The target is a transcription regulator AsnC/Lrp ligand binding domain-containing protein.

Target sequence: MITAIVLISADVHQIPETAQAVADVPGVAEVYSCAGDVDLIAKVRVRDHEQIAEVVTNQINRIPGVTHTATHIAFRSYSSADTEATFSLGE

Starting minibinder sequence: SNFEGLLRFLDEYAREPAPEMLRNARSEAERRIIEDFMREFAGAEGEEKVRIFKDFIRRMAAQ

Predicted structure:
């Protein structure tokens, strides 16, 4: 599994709808909203680097409330949660 | 998702992935951004950690 962190700038009038839409994108594990800021932070977990481009470019960037994204690809992590999710859920 | 979960993720990010990123940095500019993040993050608490991380991601994305 590869983890990416996506900073998402969202239209202030659409933040709840935008956050929900981002959370619904396959590959998005968590979405955090920051107080006093219109930015969302999405944790994306996918199998390979090509899927990061799919999630960001073809899904997140196309959500109407999203105005800008900045993506950082973290190194692959071998956490117990990531390993169990891979084997247990058959994803 | 909650604020404590975000802070825990950021703490883990600063401890393990960040040193590996230094080893794999593609330029001196990237290395400096990672080093600055690690130094600033270590001295921060709460919402300041989130702000420092957001600045780090933006700086890395601009490279």
């Amino acid at each position: 599994m590869i983890t990416a962190i996506v900073l998402i700038s969202a239209d202030v009038h659409q933040i709840p709808e935008t956050a929900q839409a981002v959370a619904d994108v396959p590959g998005v594990a968590e979405v955090y909203s920051c107080a006093g800021d219109v930015d969302l932070i999405a944790k994306v977990r996918v199998r390979d680097h090509e899927q990061i481009a799919e999630v960001v470019t073809n899904q997140i960037n196309r959500i109407p409330g999203v105005t800008h994204t900045a993506t950082h690809i973290a190194f692959r992590s071998y956490s117990s949660a990531d390993t169990e999710a891979t084997f247990s859920l058959g994803e | 998702s909650n604020f404590e979960g975000l802070l825990r993720f950021l703490d883990e990010y600063a401890r393990e992935p960040a040193p590996e990123m230094l080893r794999n940095a593609r330029s001196e500019a990237e290395r400096r951004i990672i080093e600055d993040f690690m130094r600033e993050f270590a001295g921060a608490e709460g919402e300041e950690k989130v702000r420092i991380f957001k600045d780090f991601i933006r700086r890395m994305a601009a490279q």

Every effect described here rests on how a structure prediction model rates the interface, so structures and outcomes alike are computed, not measured.

Round 1. What does Lys54Asp, a charge reversal in the binder's third helix, do?

Result: The variant ranks far lower than the starting design. Lys54 lies against the target's Leu7, Asp39 and Ile41 and forms salt bridges with Asp37 and Asp39. With aspartate there, the model cannot place the binder reliably, plausibly because a negative charge now faces two others.

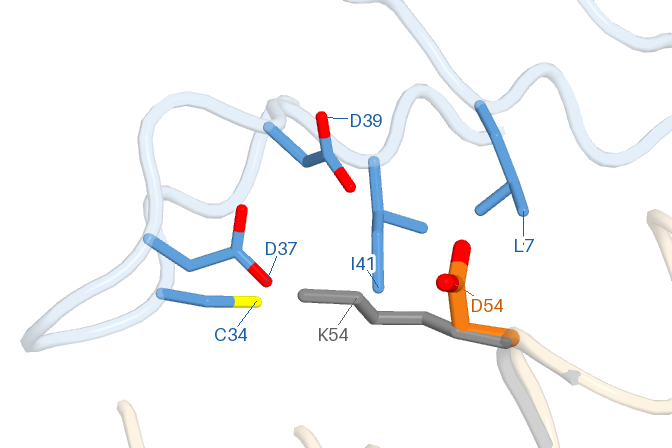
Lys54Asp laid onto the earlier pose, with the old side chain in gray, the new one in orange, and target residues including Leu7, Asp37 and Asp39 in blue. In every panel, a dashed line is a polar contact in that particular model; some don't hold up in repeat predictions, and the text doesn't count them.

Round 2. How does Lys54Arg fare at the same position?

Result: Predicted affinity is lower than for the start. Arginine could in principle keep the salt bridges to the target's Asp37 and Asp39, yet no dependable binding arrangement emerges. This suggests that side chain shape matters along with charge.

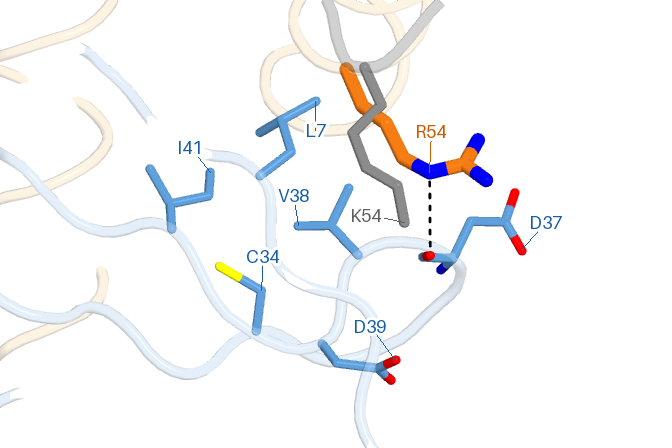
Lys54Arg beside the target's Leu7, Asp37, Asp39 and Ile41.

Round 3. What about Ile57Asn, one turn along the third helix?

Result: By the model, this variant is far less likely to bind than the start. Ile57 rests against the target's Leu7 and His72, both on strands. Asparagine leaves the binder's placement uncertain, probably because a polar amide is a poor cover for that leucine.

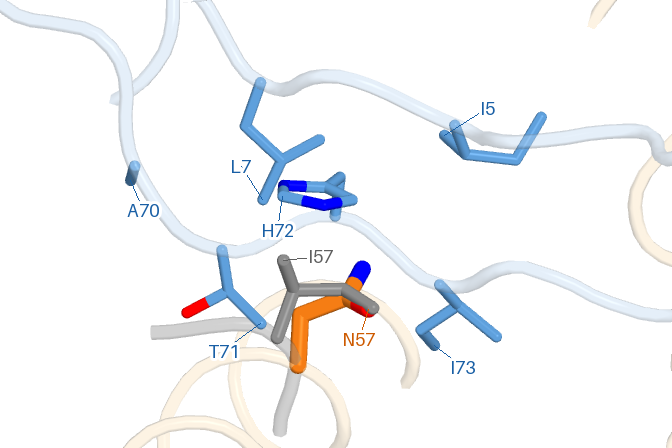
Ile57Asn with the target's Ile5, Leu7 and His72.

Round 4. What happens with an aromatic ring, in Lys54Phe?

Result: It ranks lower than the start, which remains the best design so far. Phenylalanine might suit the target's Leu7 and Ile41, but it cannot replace lysine's salt bridges. The model settles on no clear complex, so that explanation is tentative.

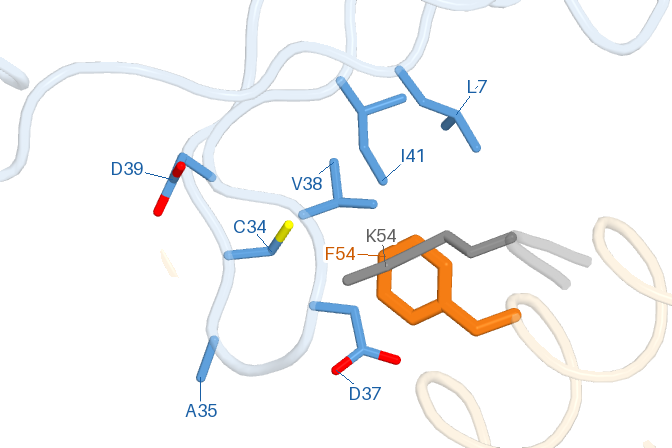
Lys54Phe among the target's Leu7, Asp37, Asp39 and Ile41.

Round 5. How does Met21Glu, in the binder's first helix, compare?

Result: Predicted affinity is far higher, and this becomes the best design so far. Met21 simply leans on the target's His72 and Phe75. Glu21 keeps the Phe75 contact and adds hydrogen bonds to His72 and the Phe75 backbone, which likely anchor the helix where a target strand gives way to a loop. Elsewhere, binder Phe9 gains contact with target Tyr32 and binder Ala61 with target Thr71, while binder Lys54 loses target Ile41.

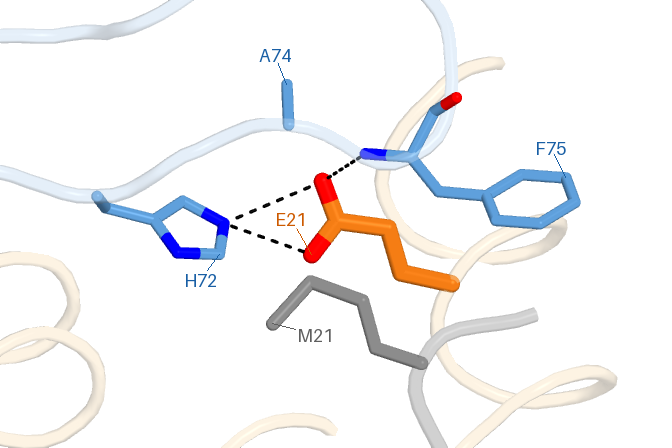
Met21Glu next to the target's His72, Ala74 and Phe75.

Round 6. With Glu21 carried forward, what does Glu40Arg in the second helix do?

Result: The design ranks higher, making Met21Glu + Glu40Arg the best design so far. Neither glutamate nor arginine touches the target consistently here, so direct contacts do not explain the gain. A change in the binder's overall charge or in its own fold could contribute.

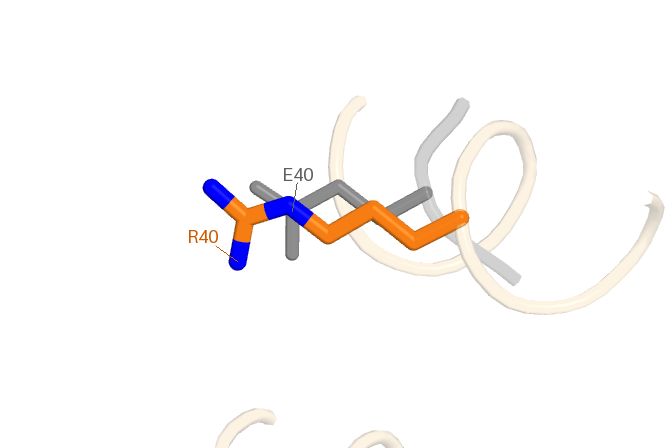
Glu40Arg, with no target residue close enough to be drawn.

Round 7. What comes of adding Pro17Glu, in the first helix, to that pair?

Result: Predicted affinity is about the same, and the substitution is not kept. Pro17 has no regular partner, whereas Glu17 meets the target's Ala74, Phe75 and Arg76 and hydrogen bonds to the backbone of the latter two. Binder Asn2 also reaches target Tyr32. Extra contacts do not automatically improve a design, perhaps because holding a charged group against a loop has its own cost.

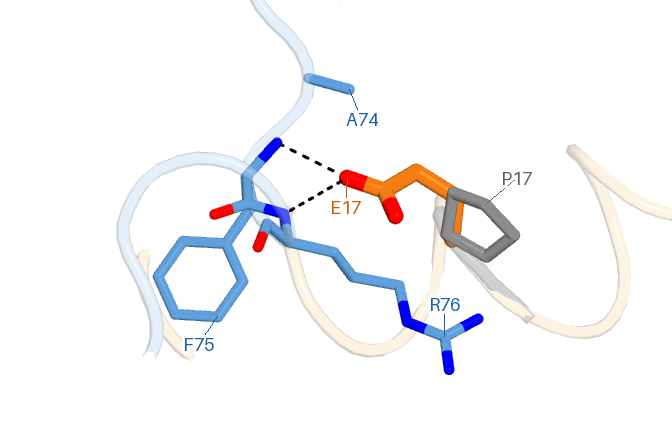
Pro17Glu alongside the target's Ala74, Phe75 and Arg76.

Round 8. How does the design respond to Phe56His in the third helix?

Result: The model finds it less likely to bind than Met21Glu + Glu40Arg. Phe56 only grazes the target's His72, and histidine makes no lasting contact. With so little interface lost, the cost may lie in the binder's internal packing.

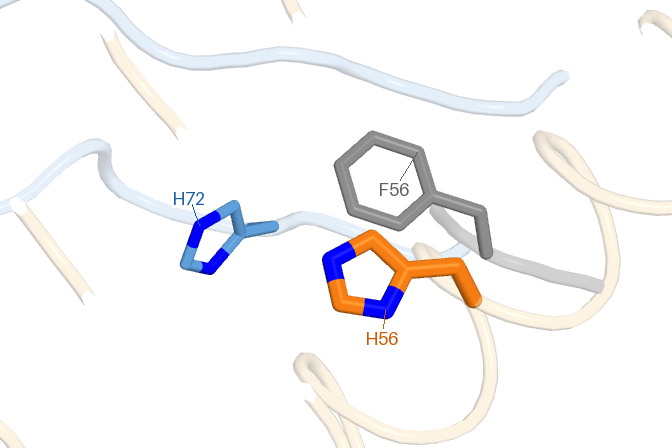
Phe56His near the target's His72.

Round 9. What does Phe53Met do in the same helix?

Result: It ranks far below the best design so far. Phe53 covers the target's Ile5 and Ile41, and with methionine the model finds no convincing placement. Both side chains are hydrophobic, so this strand surface seems to need the breadth and rigidity of a ring.

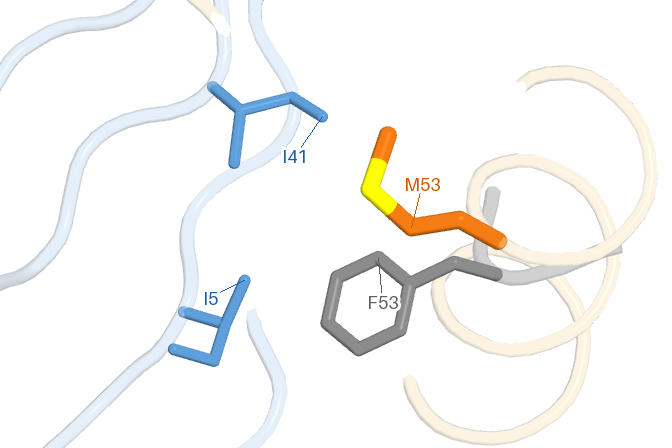
Phe53Met laid onto the earlier pose, with the target's Ile5 and Ile41.

Round 10. And the same exchange in the first helix, Phe9Met?

Result: Predicted affinity is far lower. Phe9 spans the target's Ile5, Tyr32 and Lys43, while methionine retains only Tyr32. The binder's Tyr13 and Ala61 also lose their packing against target Ile5 and Thr71, respectively. New contacts from binder Asn2 to target Tyr32 and the Ser33 backbone, and from binder Leu6 to target Ile41, apparently cannot compensate.

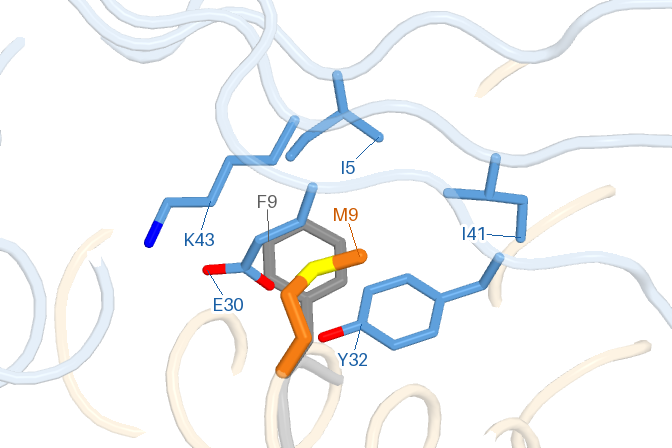
Phe9Met, with the old binder laid onto the new pose, by the target's Ile5, Tyr32 and Lys43.

Round 11. How does a branched side chain, Phe9Val, do there?

Result: It too ranks far below the best design so far. Valine keeps the target's Tyr32 but misses Ile5 and Lys43. The binder's Asn2 and Leu6 gain the same contacts as with methionine, and its Ala61 again leaves target Thr71. Neither a flexible nor a compact hydrophobic residue appears to cover what the ring does.

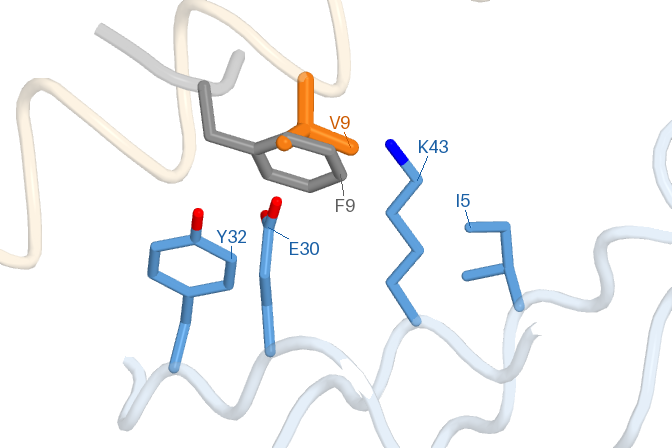
Phe9Val facing the target's Ile5, Glu30, Tyr32 and Lys43.

Round 12. What follows from Leu10Ile, one residue along?

Result: The variant is far less likely to bind, by the model. Neither isomer holds a target contact, but the interface shifts. Binder Glu21 loses its hydrogen bond to target His72, and binder Glu20 leaves target Phe75. The binder's Leu6, Glu16 and Ile34 pick up the target's Ile41, Arg76 and Phe75, respectively. Isoleucine branches closer to the backbone and may alter how the helices fit together.

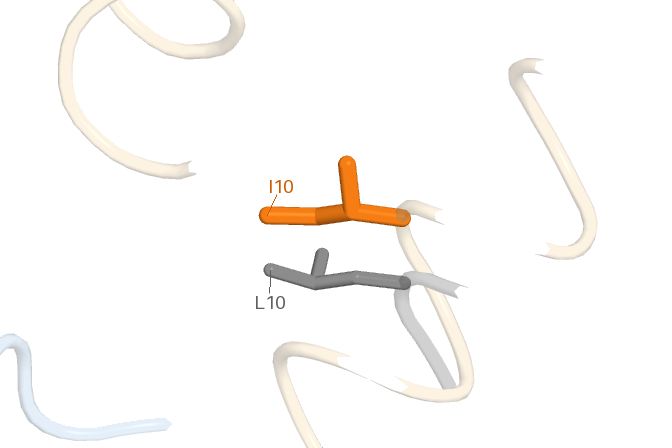
Leu10Ile, with no target residue near enough to show.

Round 13. What is the effect of Val50Ser, early in the third helix?

Result: Predicted affinity falls far below that of the best design so far. Val50 only brushes the target's Cys34, yet serine leaves the binder without a reliable position. So light a contact hardly explains the drop, and valine may also support the binder's own hydrophobic packing.

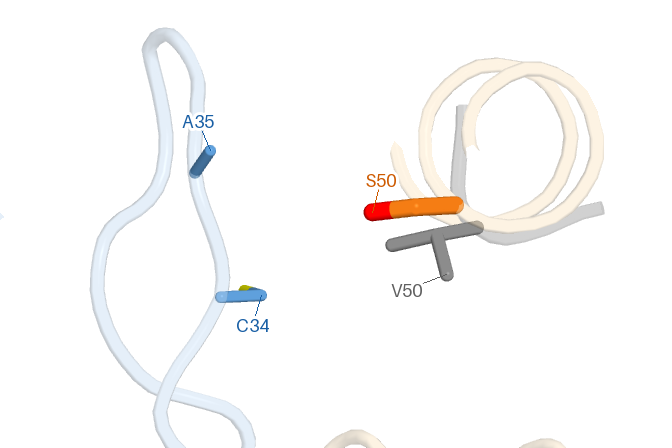
Val50Ser laid onto the earlier pose, near the target's Cys34 and Ala35.

Round 14. How does Lys54Trp fare on top of Met21Glu + Glu40Arg?

Result: It ranks far lower. In the best design so far, Lys54 sits differently than at the start, touching the target's Cys34 and Val38 and hydrogen bonding to the backbone of Ala35 and Val38. Tryptophan yields no trustworthy complex, presumably because its bulky ring cannot reproduce that fit against the loop.

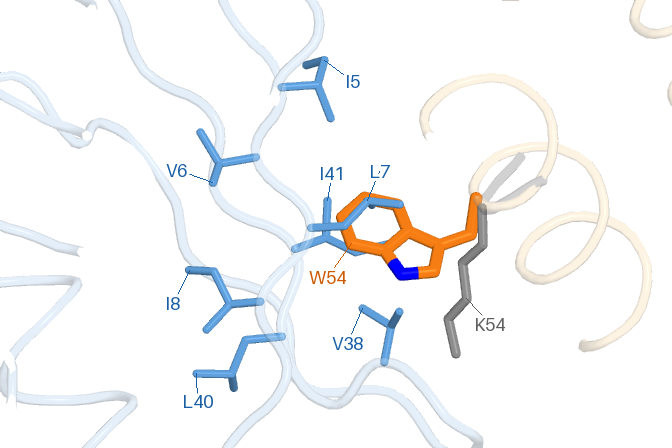
Lys54Trp laid onto the earlier pose, among the target's Leu7, Val38 and Ile41.

Round 15. What does Lys54Arg do in this newer background?

Result: Predicted affinity is lower, as in round 2. This time arginine has a defined position, against the target's Leu7 and Ile41, with salt bridges to Asp37 and Asp39. It gives up lysine's hydrogen bonds to the Ala35 and Val38 backbone, suggesting that this target loop prefers a compact amine to a broad guanidinium group.

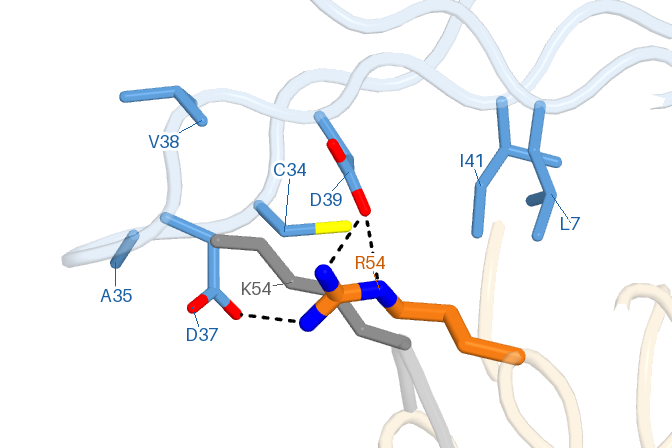
Lys54Arg with the target's Ala35, Asp37, Val38 and Asp39.

Round 16. What happens with Glu21Trp in the first helix?

Result: The model rates it far less likely to bind than the best design so far. Tryptophan lies against the target's His72 and Phe75 but loses glutamate's hydrogen bonds and its contact with Ala74. Binder Leu6 gains target Ile41, while binder Ala61 loses target Thr71. Bulk seems no substitute for hydrogen bond acceptors here.

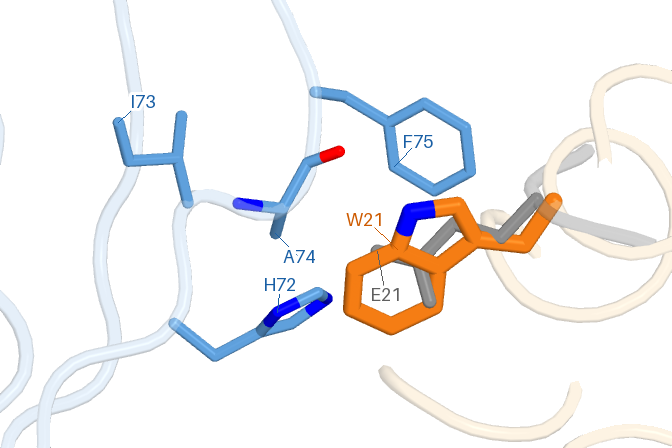
Glu21Trp, with the old binder laid onto the new pose, by the target's His72, Ala74 and Phe75.

Round 17. What does removing a hydroxyl from the first helix, with Tyr13Phe, do?

Result: The variant ranks far lower. Tyr13 presses against the target's Ile5 and hydrogen bonds to His72, whereas phenylalanine only skims Ile5. The binder's Glu20 and Ala61 also lose target Phe75 and Thr71, respectively. The hydroxyl probably both supplies a bond and holds the ring in place.

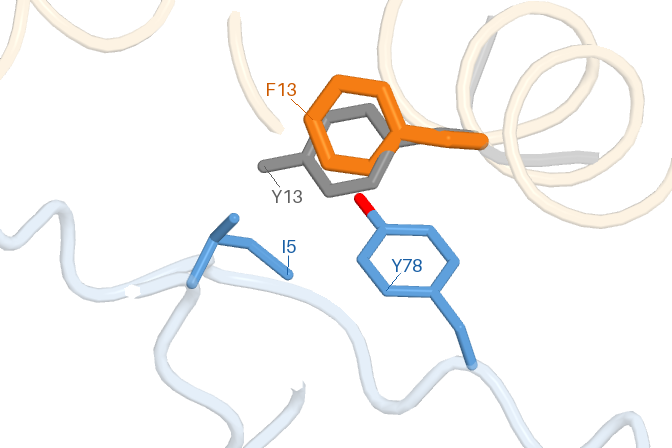
Tyr13Phe, with the old binder laid onto the new pose, near the target's Ile5 and Tyr78.

Round 18. How does Glu21Met, which restores the starting residue while keeping Arg40, compare?

Result: Predicted affinity is far lower than with glutamate. Methionine again touches the target's His72 and Phe75 without hydrogen bonding. The binder's Phe9, Tyr13 and Asn24 lose target Tyr32, Ile5 and Phe75, respectively, although its Leu6 gains target Ile41. This mirrors round 5 and supports the idea that Glu21 helps seat the whole helix.

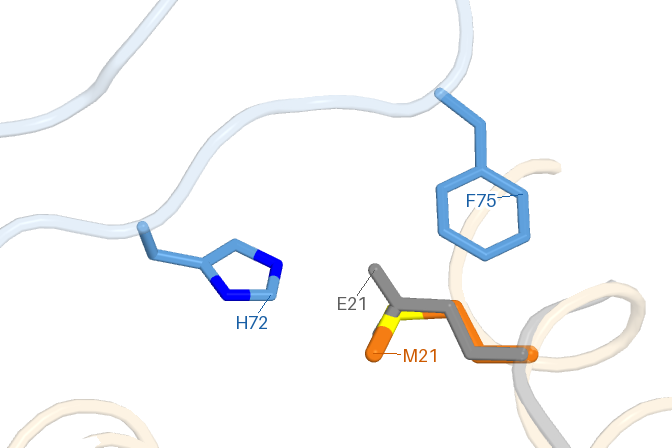
Glu21Met, with the old binder laid onto the new pose, beside the target's His72 and Phe75.

The best design overall is Met21Glu + Glu40Arg, which ranks far higher than the start and has a confidently predicted interface.

Final sequence: SNFEGLLRFLDEYAREPAPEELRNARSEAERRIIEDFMRRFAGAEGEEKVRIFKDFIRRMAAQ

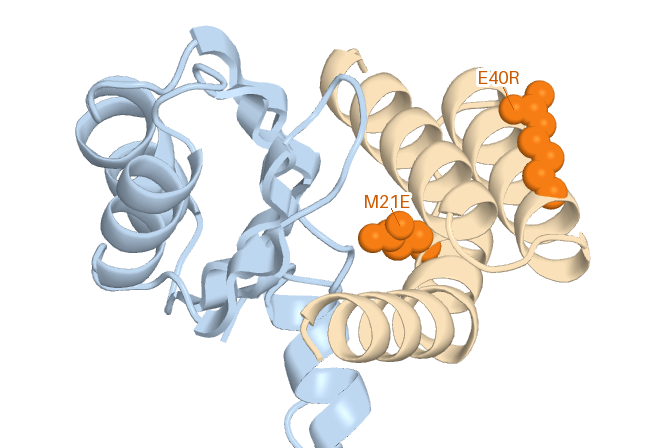
The whole final complex, with the target in pale blue, the binder in pale orange, and the Met21Glu + Glu40Arg side chains as orange spheres.

For this target, the predictions favor a binder whose first and third helices lay hydrophobic side chains across the strands. The binder's Phe9, Phe53 and Ile57 together cover the target's Ile5, Leu7, Tyr32 and Ile41. Aromatic rings are preferred at binder positions 9 and 53, and a nonpolar side chain at 57.

Around that patch, the predictions favor specific polar partners. The binder's Tyr13 and Glu21 both hydrogen bond to target His72, and Glu21 also reaches the backbone of target Phe75. Binder position 54 does best with lysine, which engages the backbone of the target's acidic loop at Ala35 and Val38. Away from the main contacts, the model prefers the binder's Leu10, Arg40, Val50 and Phe56 to the alternatives tried, for reasons that remain uncertain.

The changes to avoid, by these predictions, are trading the central rings for other hydrophobic groups, removing the hydrogen bonding groups at binder positions 13 and 21, making positions 50, 56 or 57 more polar, and putting an acid, an aromatic ring or even arginine at 54.